The target is the RNA-binding protein KhpA from the Patescibacteria group.

Target sequence: MEPDQAFLEYAVKALVDHPEAVETARVIDQMGVLLTLTVHPDDMGKIIGKSGKTAEALRILLRVVGMKGNARVNLKINEPIGGKREPEVKTVDEALDALS

Starting nanobody (both chains are numbered sequentially, with no antibody numbering scheme): QVQLVESGGGLVQAGGSLRLSCAASGYTSSLFSSGWYRQAPGKERELVAGILTRTGAPYYADSVKGRFTISRDNAKNTVYLQMNSLKPEDTAVYYCAAVSNSPTNKYYWGQGTQVTVSS

All structures here are models, and the effects on binding are computed estimates that have not been tested experimentally.

The first design makes the replacement G56K in CDR2, and computed binding goes up. The glycine only grazes target E23, and so does the lysine, so the contacts do not explain the gain. A positive charge near an acidic part of the target may help at a distance, though no salt bridge forms. This design becomes the current lead.

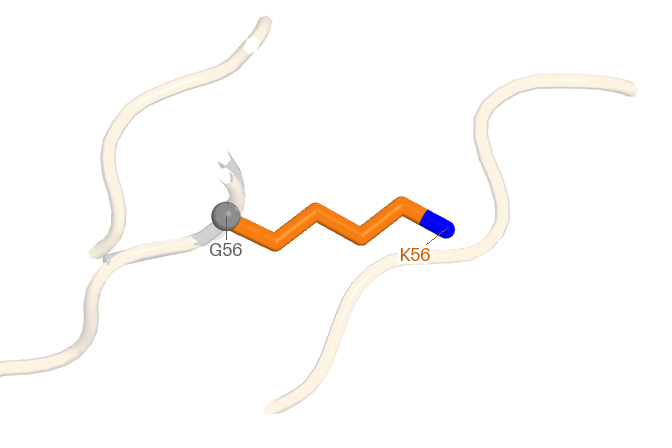
G56K, with the starting binder laid onto the new pose; close-ups show old side chains in gray, new ones in orange and target residues in blue, though none lies near enough to be drawn here. Here and below, any dashes link polar atoms that lie close in one sampled model; only those that persist from model to model count as bonds in the text.

With S34E/G35S in CDR1 and Y107F in CDR3, predicted affinity is much lower. In the current lead, S34 and G35 sit at the edge of target I81, while Y107 rests against target I81 and P87. The variant has no reliable modeled pose, so its contacts cannot be read. Adding charge and bulk beside a hydrophobic isoleucine could be costly, but this design cannot separate the three replacements.

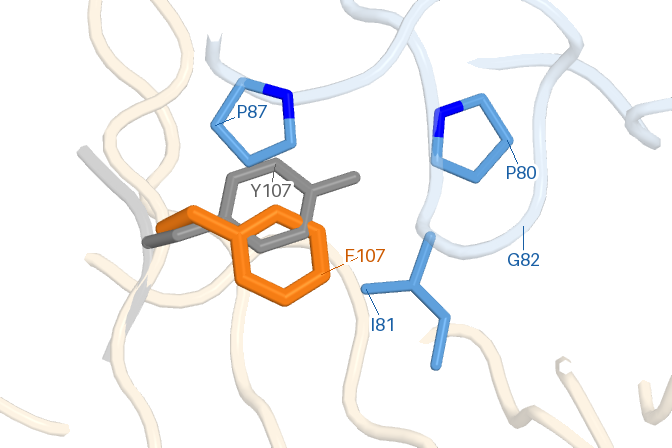
Y107F, with the variant laid onto the earlier pose beside target P80, I81, G82 and P87.

Y107R on its own is predicted to be severely damaging. The tyrosine ring gives target I81 and P87 a flat, largely nonpolar surface to lie against, and with arginine the complex is no longer modeled with confidence. A flexible, charged side chain is probably a poor partner for these two residues, even with glutamates nearby on the target.

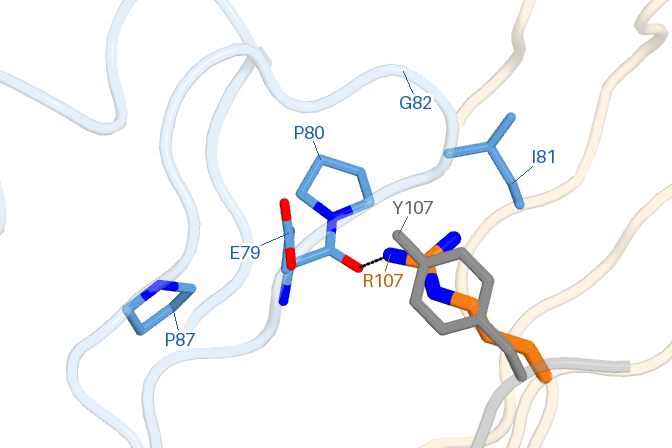
Y107R near target E79, P80, I81, G82 and P87.

F32W/Y59W, which enlarges aromatic residues in CDR1 and CDR2, comes out far behind in the prediction. W32 keeps the phenylalanine's contacts with target T38, N78 and E79 and adds P80. W59 keeps the tyrosine's packing against target P41 and I81 and its hydrogen bond to the I81 backbone, and also reaches H40 and P80.

Elsewhere, binder L52 loses target P80, binder T55 loses target A21, and binder N105 no longer hydrogen-bonds to target K76. The larger rings may gain their contacts by displacing the rest of the interface, although neither can be blamed individually.

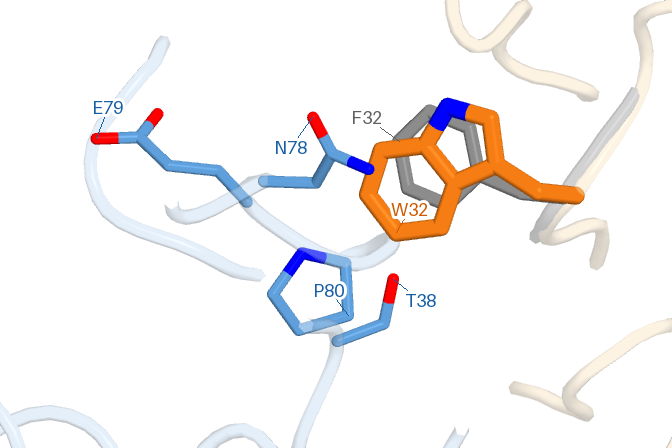
F32W beside target T38, N78, E79 and P80, with the earlier binder laid onto the new pose.

Computed binding drops sharply when Y107F is made alone. Phenylalanine keeps the ring that lies against target I81 and P87, yet the variant cannot be placed reliably on the target. The hydroxyl therefore seems to matter, though the current lead shows no hydrogen bond from it to the target that would explain why. This replacement could by itself account for the result of S34E/G35S/Y107F, leaving the effect of the other two unknown.

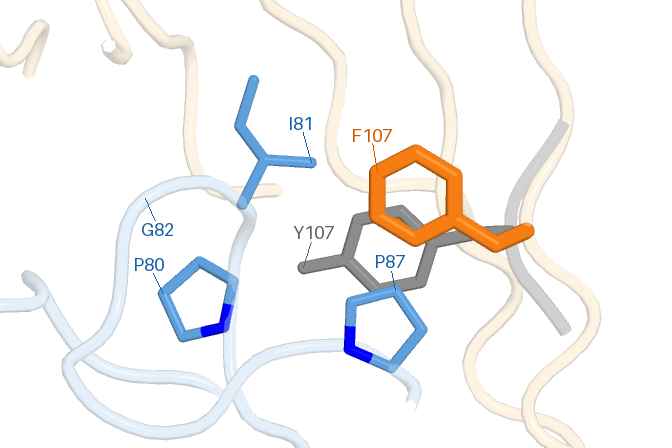
Y107F, with the variant laid onto the earlier pose next to target P80, I81, G82 and P87.

The next design combines R54L/A57V in CDR2 with N105D in CDR3, and predicted affinity is higher. L54 gives up the arginine's hydrogen bond to the backbone of target V22 but still lies against E23 and bonds to it through its own backbone, an interaction that needs no particular side chain. V57 extends the alanine's contact with target A21 to E20. D105 trades hydrogen bonds with target K76 and N78 for a salt bridge with K76.

Binder F32 loses its contact with target T38, and binder S102 its backbone hydrogen bond to K76. The wider packing and the new charge pair plausibly outweigh these losses, but the gain belongs to the set as a whole. All three are carried forward in the new current lead.

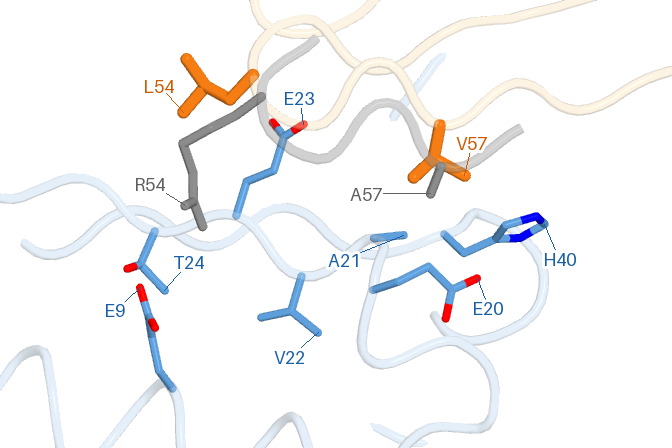
R54L and A57V among target E9, E20, A21, V22, E23, T24 and H40.

S33D/G50Y/L54F, spanning CDR1 and CDR2, falls far behind in the prediction. In the current lead, S33 touches target P80 and hydrogen-bonds to the backbone of I81, G50 just brushes I81, and L54 meets E23. No dependable pose emerges for the variant. Aspartate cannot donate a hydrogen bond as serine can, and tyrosine needs far more room than glycine, so either may disturb the fit around target I81; a cost from F54 is also possible.

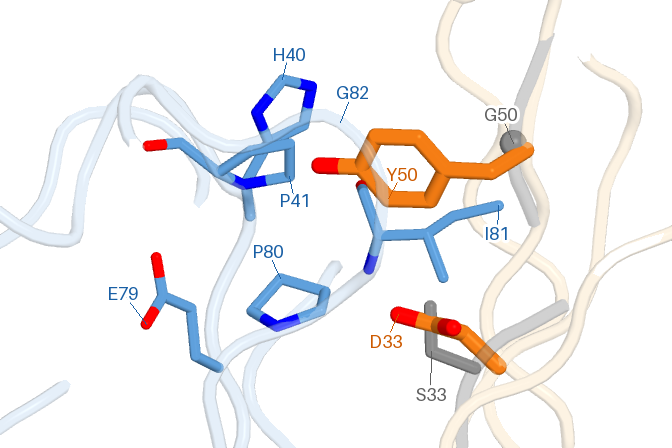
S33D and G50Y, with the variant laid onto the earlier pose near target H40, P41 and E79 to G82.

Computed binding goes down with N101K/S102N in CDR3. N101 hydrogen-bonds to target K76, whereas K101 only skims A25, T36, K76 and N78. S102 has a marginal contact with K76, and N102 has no persistent contact at all. Binder W109 also loses its packing against target P87. Exchanging a hydrogen-bond partner of K76 for a like charge is a plausible cause, though the two replacements are not separated.

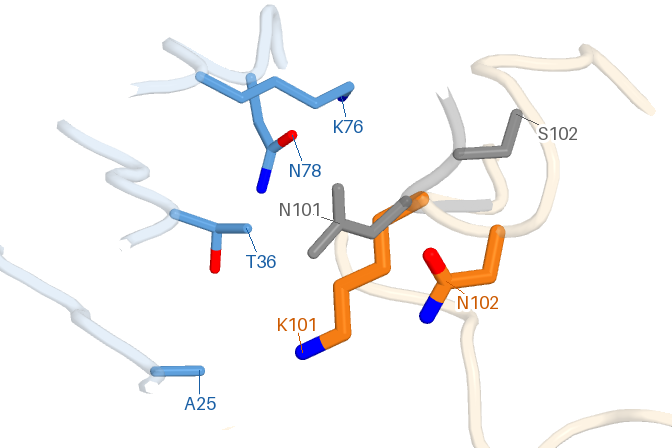
N101K and S102N near target A25, T36, K76 and N78.

For F32Y/T55A/Y59M, across CDR1 and CDR2, predicted affinity is far lower. Y32 retains the contacts with target N78 and E79 and adds a hydrogen bond to the E79 backbone. A55 still touches target A21 but loses all of the threonine's hold on E23, including its side-chain and backbone hydrogen bonds. M59 lies against target P41, P80, I81 and G82, without the tyrosine's H40 contact or its bond to the I81 backbone.

Binder V57 gains target H40 and binder N101 gains target T36. However, binder Y37 loses its hydrogen bond to the target G82 backbone, and binder L47 and L52 lose target I81 and A21, respectively. The likeliest reading is that the new contacts cannot make up for removing the hydroxyls at 55 and 59, which anchor different parts of the site.

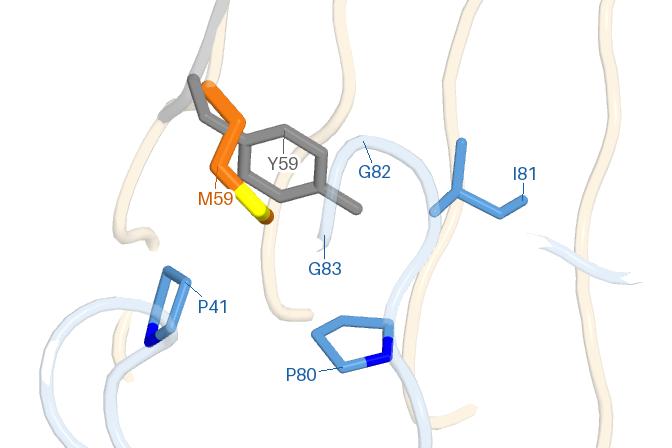
Y59M beside target P41 and P80 to G83, with the earlier binder laid onto the new pose.

Y59M/Y107R is predicted to be very damaging. It removes the CDR2 tyrosine that touches target H40, P41 and I81, along with the CDR3 tyrosine that now rests on target P87. The resulting pose is too uncertain to interpret. Y107R alone carried a large penalty on an earlier lead, so this says little about methionine at 59.

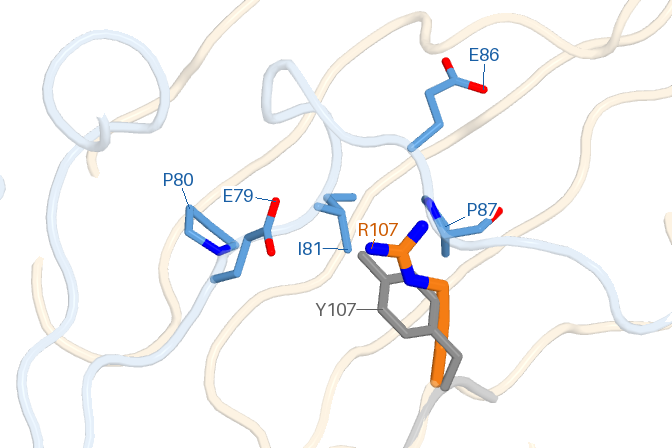
Y107R, with the variant laid onto the earlier pose near target E79, P80, I81, E86 and P87.

A design with G50S in CDR2 and N101G/Y107P in CDR3 shows a steep fall in computed binding. It adds a side chain next to target I81, removes the amide that bonds to target K76, and takes away the aromatic ring on target P87. No trustworthy pose is found. The result fits the earlier sensitivity of position 107, but any of the three could contribute.

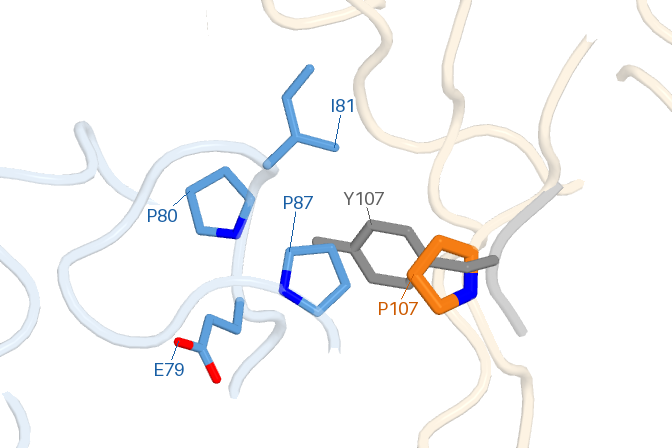
Y107P, with the variant laid onto the earlier pose near target E79, P80, I81 and P87.

P103Y in CDR3 is predicted to be tolerated, leaving computed binding about level. The proline has no lasting contact with the target, whereas the tyrosine hydrogen-bonds to target D29 and lies against D29 and L34. These added contacts bring no net benefit, perhaps because the loop gives up proline's rigidity to make them. The current lead keeps P103.

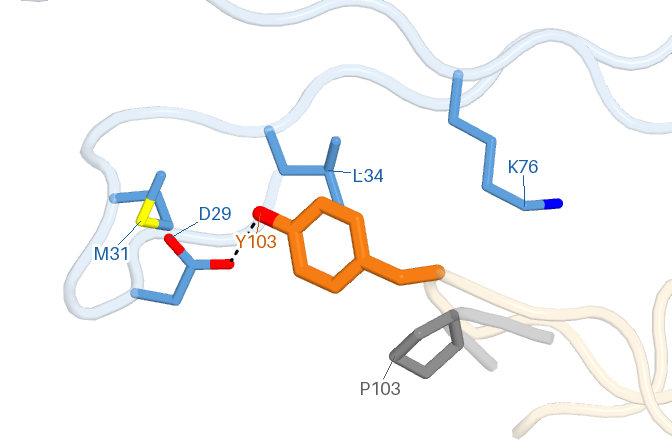
P103Y with target D29, M31, L34 and K76.

Predicted affinity is much lower with V57R in CDR2. Valine fits against target E20 and A21, and the arginine variant has no well-defined position on the target. Although E20 offers an opposite charge, this spot appears to suit a compact nonpolar side chain, as both alanine and valine are accommodated.

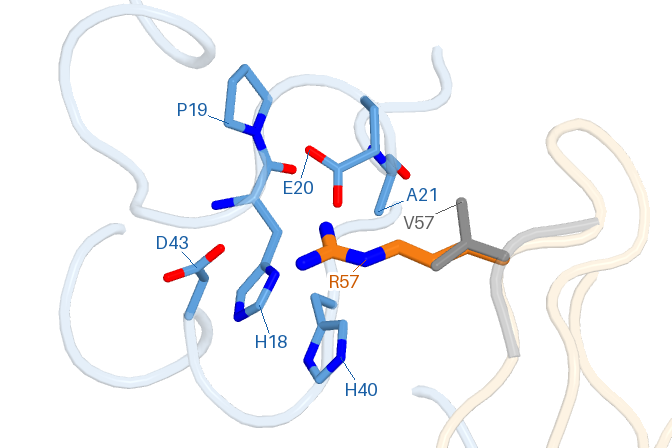
V57R, with the variant laid onto the earlier pose near target H18 to A21, H40 and D43.

L52W, also in CDR2, comes out far behind in the prediction. The leucine nestles among target A21, E23, T38 and P80, and with tryptophan the complex cannot be modeled reliably. A residue already enclosed by these neighbors probably has no room to grow into a rigid double ring.

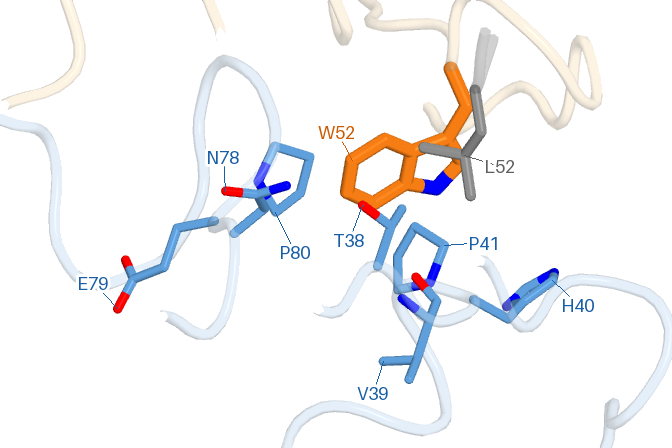
L52W near target T38 to P41 and N78 to P80.

Pairing L31I in CDR1 with V99P in CDR3 is predicted to be advantageous. Neither leucine nor isoleucine at 31 makes steady contact with the target, and P99 touches target I81 as the valine does. The differences appear elsewhere: binder K106 forms a salt bridge with target E79, and binder Y107 gains a hydrogen bond to the target G82 backbone. Meanwhile binder D105 loses its salt bridge with target K76, and framework residues Y37 and L47 lose target P87 and I81, respectively.

Proline restricts the backbone and may set CDR3 in a shape that favors the new interactions, though a contribution from I31 cannot be excluded. Both replacements enter the current lead.

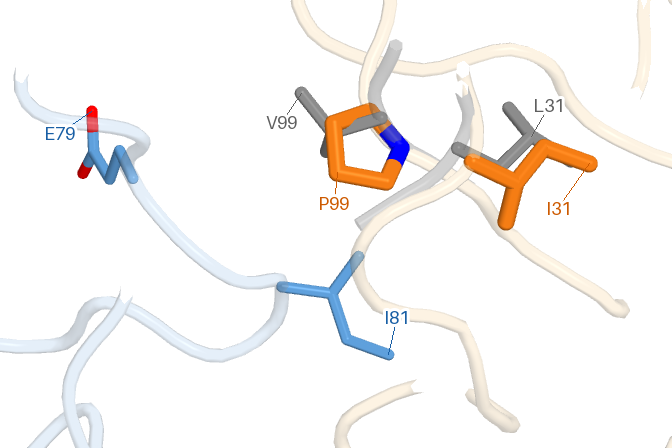
V99P and L31I, shown with target E79 and I81.

With S33W in CDR1 and A98I in CDR3, computed binding goes down heavily. S33 touches target P80 and bonds to the I81 backbone, while A98 lies just within reach of I81. The variant yields no credible pose. Both replacements add bulk around the same target residue, so crowding is a reasonable inference, without showing which matters more.

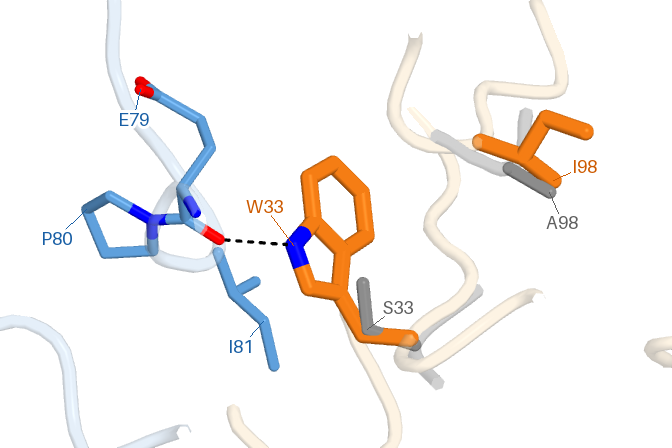
S33W and A98I near target E79, P80 and I81.

The best design overall is the current lead, which carries L31I/R54L/G56K/A57V/V99P/N105D. It has a confidently modeled interface and comes out far ahead of the starting nanobody in the prediction.

Final sequence: QVQLVESGGGLVQAGGSLRLSCAASGYTSSIFSSGWYRQAPGKERELVAGILTLTKVPYYADSVKGRFTISRDNAKNTVYLQMNSLKPEDTAVYYCAAPSNSPTDKYYWGQGTQVTVSS

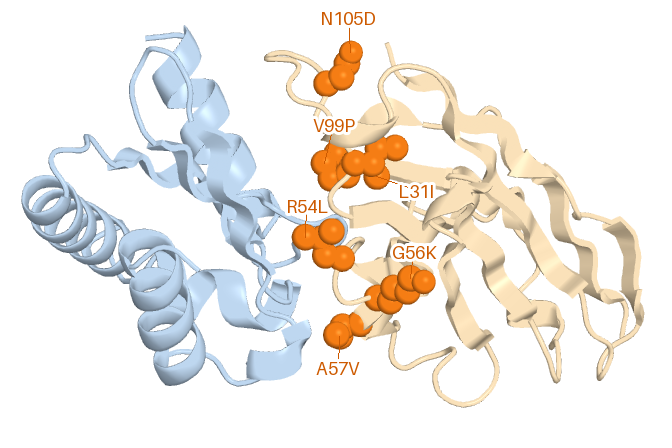
The whole final complex, with the target in pale blue, the binder in pale orange and side chains that differ from the start as orange spheres.

The predictions favor a binder that encloses the target loop from N78 to G82 and hydrogen-bonds to its backbone. Binder S33 and Y59 bond to target I81, while binder Y37 and Y107 bond to target G82. The three tyrosines and P99 also pack around I81, with binder F32 against target N78 and E79 and binder K106 pairing with E79. Tyrosine is particularly favored at 107, where even phenylalanine is predicted to be very costly.

At target E20 to E23, the predictions favor modestly sized CDR2 side chains: leucine at 52, a compact nonpolar residue at 57, and threonine at 55 to hydrogen-bond with E23. Position 54 bonds through its backbone and accepts leucine, and lysine is preferred to glycine at 56.

The predictions argue against tryptophan at 52 and arginine at 57 or 107. On the weaker evidence of combined replacements, they also disfavor enlarging the small binder residues around target I81, removing the hydroxyls at 55 and 59, and placing a lysine opposite target K76. Added contacts tend to be worth little when they come at the expense of the existing fit.